The starting design is an antibody Fv bound to a nucleotidyltransferase family protein from an uncultured Duncaniella species. All structures and outcomes described here are computational predictions, not laboratory measurements.

Target: MKLIERHIQAILELCRKYKVKALYVFGSILTTRFNADSDVDFAVSFDKSRLTLDAYAENFFSFQFELEAIFKRRVDLVCYDAISNPVFRKEIDETKYQLYG

Starting design: VH: DVQLQESGPSLVKPSQTLSLTCSVTGDPKKITAVSWIRKFPGNRLEYMGFVNYRDYIKYNPSLKSRISITRDTSKNQYYLDLNSVTTEDTATYYCANALPDYWGQGTLVTVSA VL: DIVLTQSPATLSVTPGNSVSLSCRASQSVGSNLHWYQQKSHESPRLLIKYASTRESGIPSRFSGSGSGTDFTLSINSVETEDFGMYFCQQTYNWPYTFGGGTKLEIK

The two are predicted to dock like this:
């Protein structure tokens, strides 16, 4: 969580820029297993009613690119509302922490 | 820990293609994207474009018909091609990580007949 | 394209004094504004990201403020190693653009 706290203002600005509805962090960053080699895992909801399909895809990739620039490491970004795997959904719901929305 | 180094010709003739290589050393997972930035005489900076490790690419619209940014993962190298150069393309060319935040040393390319 | 106008073009200062460098955007960029330093014969170095967040390893005498269209980089008690060029950059809209720079030089 120290890594998130260090960059929280930049993360919130990107959420405003990309009109993010909700942003969650999950996985190892919330645990003692997190280290310098760990990816940062995010789940995002966009307000799809305000975006075309092309704009949605562009927002997703641009948002991911800019998050990776902030953290200087790879970021796994998933669409929270599109998760269909129940094991994966459970993992996220048990570990997630909401940053925005 | 991570280093970027530009290489390529220092002199290119007008109408030719300028081709530069960015060699990256260190942990490849810490380089998520490579950008190309150039600095003209007179200290004007231009963000030319980037490619990330998922092949998401953007080019500056002012260069879109002339620019290509590619990569070779096996060599940990990134490439800039700029077609149909003129003397206006004389600049110091940098490769950098992402924003940018880590910059190479830069290479001066002069376009002259 | 978003135009960033930096002022002044040149700033002469005696070491130990404090300075402020201005960057004005042609339209709002929110807080998507970053500051770089470039010393002679060196590559640029990121100082401040997202208007006010200091990059790791940057001395605390550097600070950034502003949002929207008006931004300031402040250097408290300028040291001799601080002389060089300073650039602002916006990442709000593609293409990303840089300001024309401010040269900080010894008075």
């Amino acid at each position: 969580m120290k890594l998130i706290e260090r960059h929280i203002q930049a993360i919130l600005e990107l959420c405003r820029k990309y009109k993010v509805k909700a942003l969650y962090v999950f996985g190892s960053i919330l645990t003692t297993r997190f280290n310098a080699d760990s990816d940062v895992d995010f789940a995002v909801s966009f307000d799809k009613s305000r975006l075309t399909l092309d704009a949605y895809a562009e927002n997703f990739f641009s948002f991911q690119f800019e998050l990776e620039a902030i953290f200087k490491r790879r970021v796994d970004l998933v669409c929270y509302d599109a998760i269909s795997n129940p094991v994966f959904r459970k993992e996220i719901d048990e570990t997630k922490y909401q940053l925005y929305g | 820990d991570v280093q970027l180094q530009e290489s390529g010709p220092s002199l290119v003739k007008p109408s030719q293609t300028l081709s530069l290589t960015c060699s990256v050393t260190g942990d490849p997972k810490k380089i998520t994207a490579v950008s190309w930035i150039r600095k003209f005489p007179g200290n004007r900076l231009e963000y030319m474009g980037f490619v990330n490790y998922r092949d998401y690419i953007k080019y500056n619209p002012s260069l879109k018909s002339r620019i290509s940014i590619t990569r070779d993962t096996s060599k940990n190298q990134y490439y800039l091609d700029l077609n149909s150069v003129t003397t206006e393309d004389t600049a110091t060319y940098y490769c950098a990580n992402a924003l940018p935040d880590y910059w190479g040393q830069g290479t001066l390319v002069t376009v002259s007949a | 394209d978003i135009v960033l106008t930096q002022s002044p073009a040149t700033l002469s200062v005696t070491p130990g004094n404090s300075v402020s460098l201005s960057c004005r955007a042609s339209q709002s960029v929110g807080s998507n504004l970053h500051w770089y330093q470039q010393k002679s014969h060196e590559s640029p170095r990121l100082l401040i990201k997202y208007a006010s967040t200091r990059e790791s390893g940057i001395p605390s005498r550097f600070s950034g403020s502003g949002s929207g269209t008006d931004f300031t980089l402040s250097i408290n008690s300028v040291e001799t190693e601080d002389f060089g060029m300073y650039f602002c950059q916006q990442t709000y809209n593609w293409p990303y653009t840089f300001g024309g720079g401010t040269k900080l030089e010894i008075k």

Residues are numbered sequentially along each chain, and antibody residues carry the label VH or VL. The Fv sits over the target helix bearing E58, F65 and E68. VH A33, F50 and Y56 gather around F65 with VL Y96, while VH K58 and R54 form salt bridges with E58 and E68. VH T32 and D101 meet the following loop, K72 to R74. On the other side, VL S31, N32 and Y92 reach a second helix at E13 and K17.

## Variant 1: VH T32I

The predicted consequence of VH T32I is weakened binding. Threonine, in CDR-H1, packs against target E68, R73 and R74; isoleucine keeps these contacts and adds K72. However, VH R54 loses its salt bridge with E68 and VH Y56 leaves F65, which may outweigh the extra packing. The starting design remains the current lead.

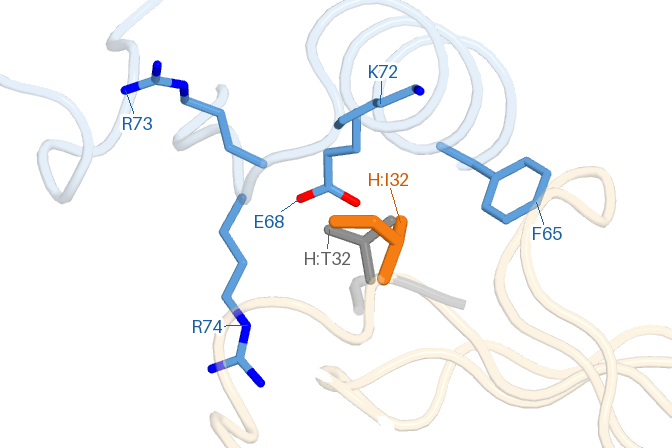
VH T32I beside target F65, E68 and K72 to R74, with the old side chain gray, the new one orange and target residues blue. In every panel, a dashed line is a polar contact in that particular model; the text follows the consensus of the predictions, so the two can differ.

## Variant 2: VL Y96N

With VL Y96N, modelled affinity worsens. The CDR-L3 tyrosine lies against target F65, whereas the shorter, polar asparagine finds no lasting contact. VH Y56 also loses F65, so the replacement probably loosens the aromatic cluster around that residue. Tyrosine stays.

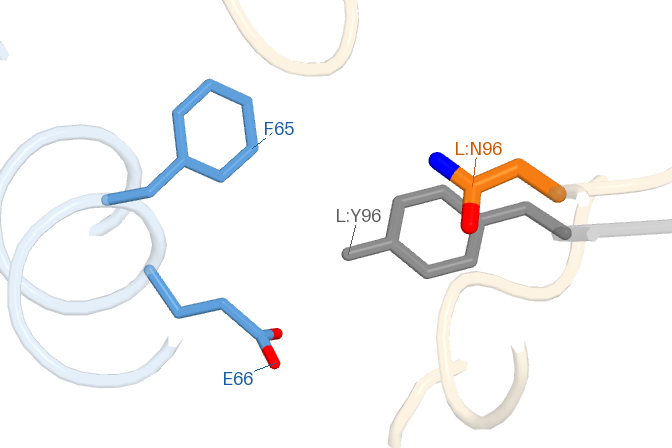
VL Y96N with target F65 and E66.

## Variant 3: VL Y50W

In a word, the prediction for VL Y50W is worse. Tryptophan preserves this CDR-L2 position's packing on target A10 and I70 and also reaches L14. Yet VL N32 loses E13 and VH Y56 loses F65, suggesting that the larger ring displaces the Fv. It is not adopted.

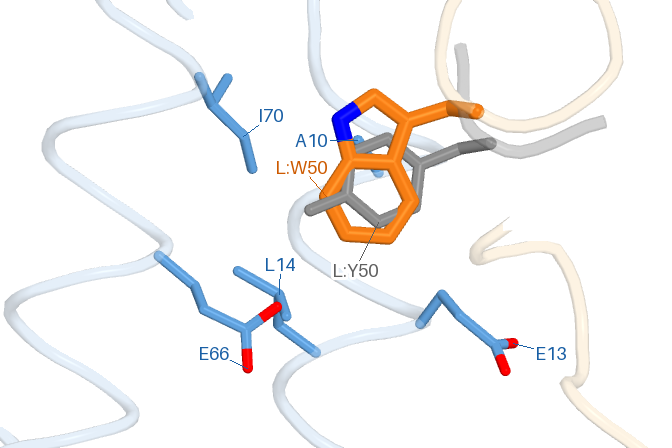
VL Y50W with target A10, E13, L14, E66 and I70.

## Variant 4: VL N32A

VL N32A roughly preserves predicted binding. The CDR-L1 asparagine packs against target E13 and hydrogen-bonds to it, while alanine only grazes it. Neighboring VL S31 gains a hydrogen bond to E13 and may compensate. The asparagine appears dispensable, but the current lead is unchanged.

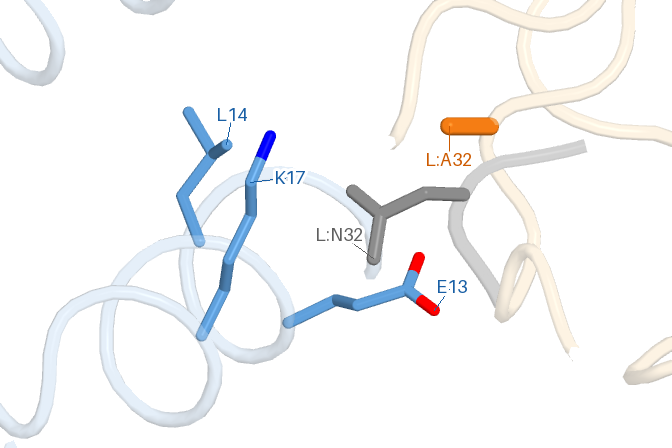
VL N32A with target E13, L14 and K17.

## Variant 5: VH Y53F and R54S

With VH Y53F and R54S together, computed affinity worsens sharply. In CDR-H2, Y53 hydrogen-bonds to target E68 and packs on R74, while R54 pairs with E68, touches Q64 and bonds to the V75 backbone. The replacements remove a hydroxyl and a positive charge, and no reliable binding arrangement emerges. Lost polar anchoring is plausible, though the two effects cannot be separated. Both are discarded.

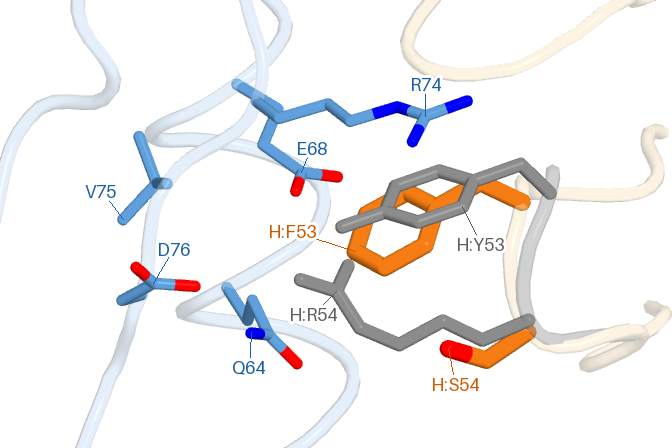
VH Y53F and R54S laid onto the earlier design's pose, with target Q64, E68, R74, V75 and D76.

## Variant 6: VL T91E

The prediction for VL T91E is far worse. This CDR-L3 threonine hydrogen-bonds to target K17 through its backbone; with glutamate, the complex cannot be placed with confidence. A longer, negative side chain near target E66 could cause crowding or repulsion, but no dependable contacts confirm this. Threonine is kept.

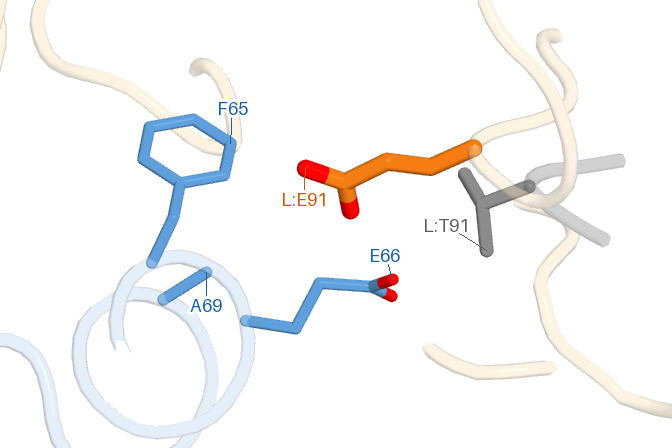
VL T91E with target F65, E66 and A69.

## Variant 7: VH Y56F and VL N32D

Combining VH Y56F with VL N32D weakens predicted binding. Without its hydroxyl, VH 56 in CDR-H2 loses hydrogen bonds to target E58 and S62, and its ring also leaves F65. VL D32 trades the E13 contacts for a salt bridge with K17, but lies near the like charge of E66. Either replacement could be responsible, and neither is retained.

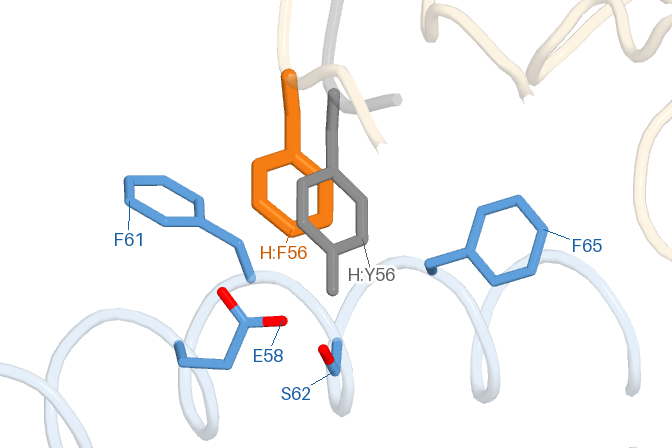
VH Y56F with target E58, F61, S62 and F65.

## Variant 8: VL N32F

With VL N32F, modelled affinity improves. Phenylalanine gives up the hydrogen bond to target E13 but packs against both E13 and L14. Since alanine is roughly neutral here, the gain probably comes from the ring covering nonpolar helix surface, rather than from removing asparagine. This variant becomes the current lead.

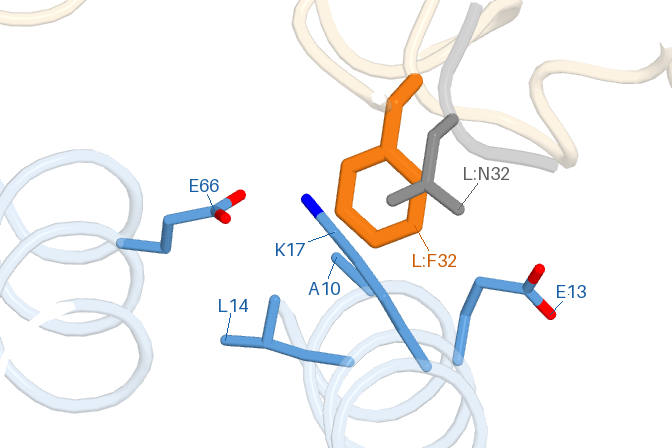
VL N32F with target A10, E13, L14, K17 and E66.

## Variant 9: VL G30N and F32P

Taken together, VL G30N and F32P are predicted to bind worse. Position 30 only brushes target E13 with either residue. Proline at 32 also makes scant contact, giving up the ring's packing on E13 and L14. That loss is a likely cause, although removing glycine and adding proline could each reshape CDR-L1. The current lead stands.

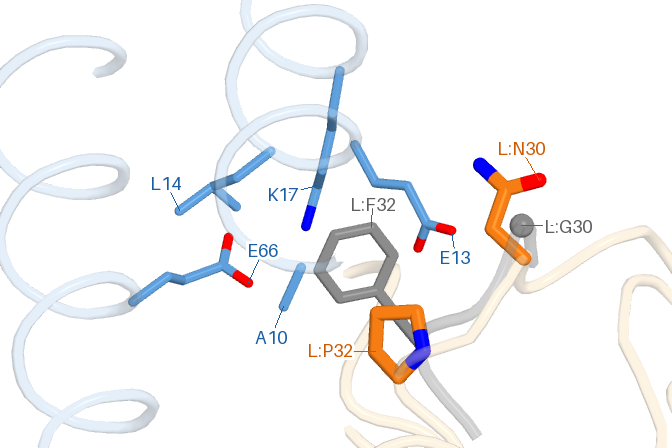
VL G30N and F32P with target A10, E13, L14, K17 and E66.

## Variant 10: VH Y53W

The expected consequence of VH Y53W is essentially preserved binding. Like tyrosine in the current lead, tryptophan hydrogen-bonds to target E68 and packs on E68 and R74. The larger ring seems to fit without finding a new partner, and tyrosine is retained.

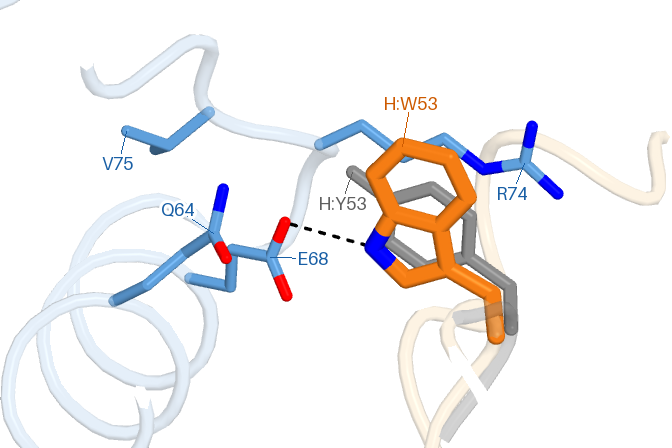
VH Y53W with target Q64, E68, R74 and V75.

## Variant 11: VH L99P

With VH L99P, computed affinity improves. The CDR-H3 leucine has no consistent target contact, whereas proline packs against A69, although VH A33 loses F65. Proline restricts backbone motion, so it may also hold the loop in a shape suited to the helix. The replacement joins VL F32 in the current lead.

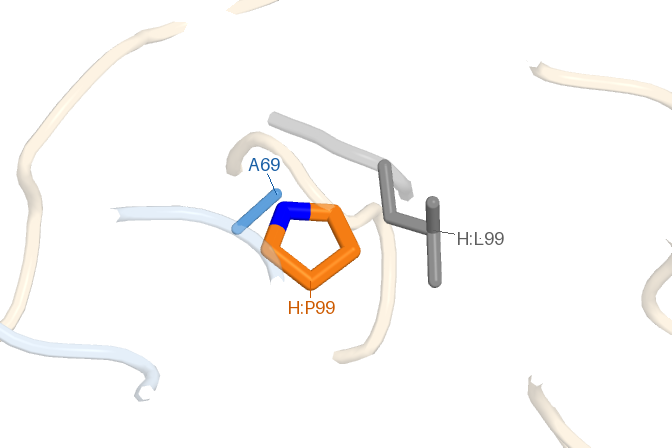
VH L99P with target A69.

## Variant 12: VH T32I and VL Y92W

The verdict on VH T32I with VL Y92W is better predicted binding. Isoleucine packs on target E68, K72 and R73, giving up R74. In CDR-L3, tryptophan keeps tyrosine's packing and backbone hydrogen bond to K17 and extends to E13. Elsewhere, VH R54 switches its salt bridge from D76 to E68, VH A33 regains F65, and the VH A98 backbone bonds to K72, while VH P99 leaves A69.

T32I alone is unfavorable in the starting design, which makes tryptophan a tempting explanation. However, the background has changed and Y92W is never tested alone, so the credit belongs to the pair. Both enter the current lead.

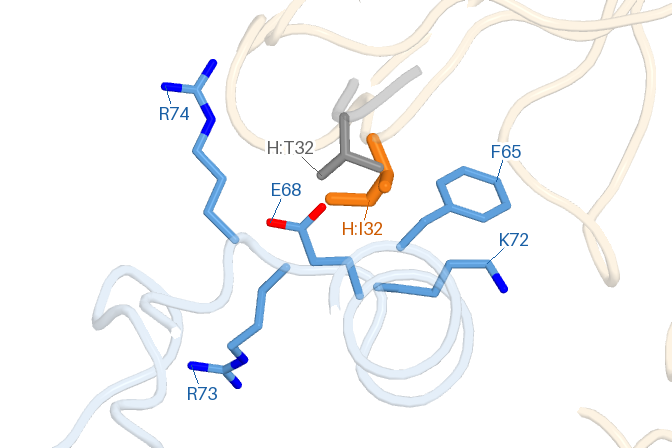
VH T32I with target F65, E68 and K72 to R74.

## Variant 13: VL W92R

VL W92R weakens predicted binding. Arginine keeps the packing and backbone bond to target K17, but loses E13 and brings a positive charge close to the lysine. VL Y96 also loses a hydrogen bond to E66, and VH A33 leaves F65. A neutral ring appears better suited to spanning E13 and K17, so tryptophan stays.

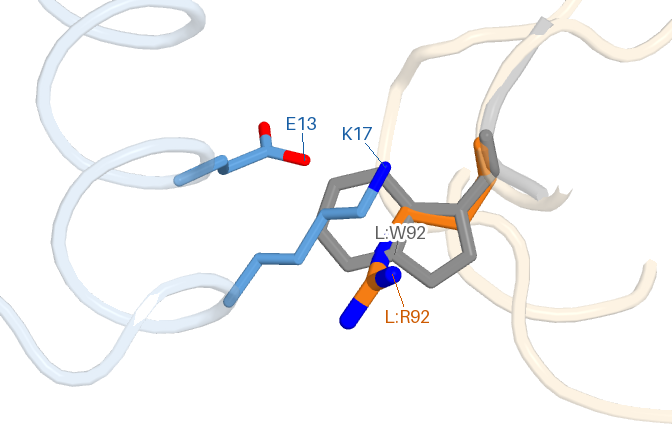
VL W92R with target E13 and K17.

## Variant 14: VL S31Y and T91Q

With VL S31Y and T91Q, modelled affinity worsens. Tyrosine packs on target Q9 and E13 and keeps the backbone bond to E13, but loses serine's side-chain bond. Glutamine hydrogen-bonds to E66, which threonine hardly reaches. Meanwhile, VH K29, A33 and A98 lose contacts with D39, F65 and K72, respectively. The bulkier pair may shift the Fv at the expense of VH, and neither is kept.

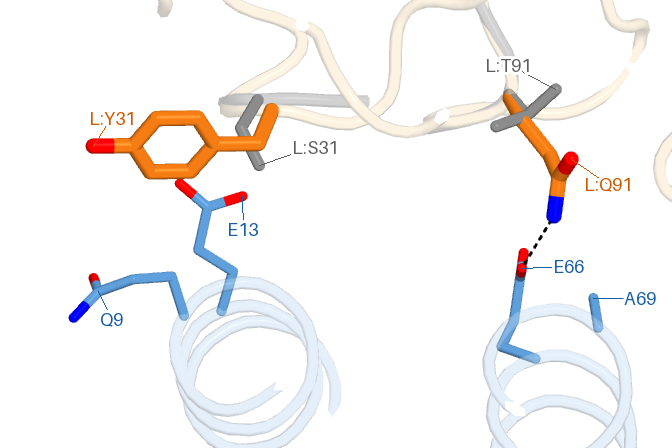
VL S31Y and T91Q with target Q9, E13, E66 and A69.

## Variant 15: VH N97D

The prediction for VH N97D is about neutral. Asparagine, at the base of CDR-H3, scarcely meets target K72, while aspartate forms a salt bridge with it. VH P99 gains contacts with A69 and K72, but VH A98 loses those with F65 and K72, and the bridge from VH K29 to D39 disappears. Gains and losses seem to cancel, and the current lead is unchanged.

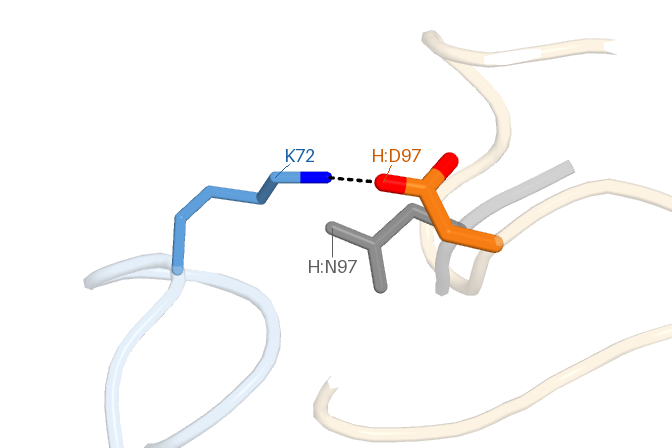
VH N97D with target K72.

## Variant 16: VH Y53I

VH Y53I leaves predicted binding about the same. Isoleucine keeps the packing on target R74 but loses both packing and hydrogen bonding to E68, and VH K29 loses its bridge to D39. Tyrosine stays, yet neither its ring nor its hydroxyl appears essential. This points toward R54S, or the combination, as the problem in variant 5.

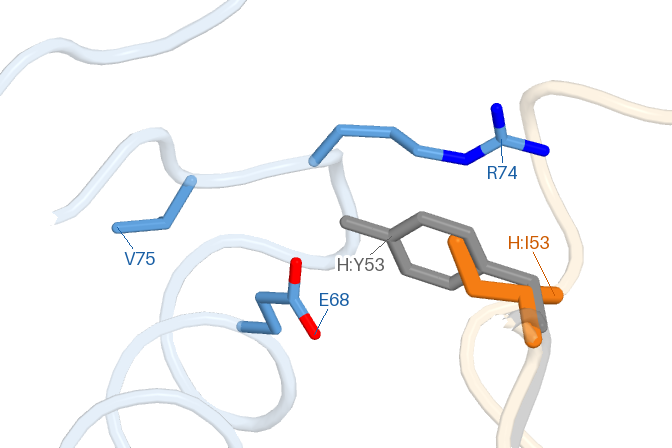
VH Y53I with target E68, R74 and V75.

## What the target wants

The best design is variant 12, carrying VH T32I and L99P with VL N32F and Y92W. It is predicted to bind far better than the start, with a confidently modelled interface.

Final design: VH: DVQLQESGPSLVKPSQTLSLTCSVTGDPKKIIAVSWIRKFPGNRLEYMGFVNYRDYIKYNPSLKSRISITRDTSKNQYYLDLNSVTTEDTATYYCANAPPDYWGQGTLVTVSA VL: DIVLTQSPATLSVTPGNSVSLSCRASQSVGSFLHWYQQKSHESPRLLIKYASTRESGIPSRFSGSGSGTDFTLSINSVETEDFGMYFCQQTWNWPYTFGGGTKLEIK

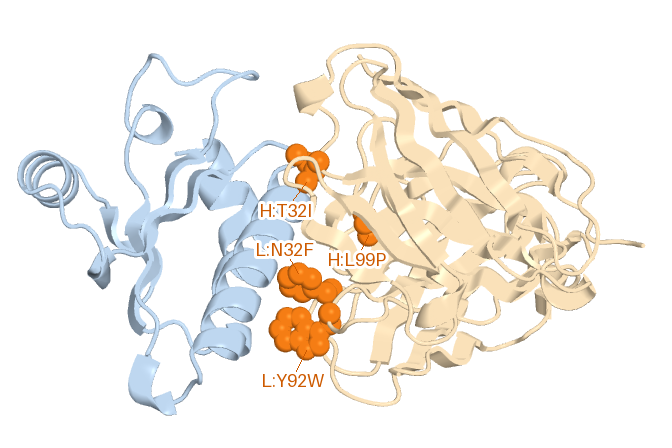
The final complex, with the target pale blue, the binder pale orange and side chains that differ from the start as orange spheres.

On the helix bearing target E13, L14 and K17, the predictions favor neutral aromatic side chains: phenylalanine at VL 32 and tryptophan at VL 92. Around F65 and E66, they favor keeping the tyrosines at VH 56 and VL 96, which offer both rings and hydroxyls. VH R54 and K58 supply positive partners for E68 and E58, although neither is tested alone. Proline suits VH 99, while isoleucine at VH 32 is supported only in combination. VH 53 accepts aromatic or branched side chains that pack on R74.

The predictions argue against glutamate at VL 91, arginine at VL 92, asparagine at VL 96 and tryptophan at VL 50, and against the paired replacements that strip polar groups from CDR-H2. Above all, they favor added packing that leaves the wider interface intact, since a new contact can cost others far from the replacement.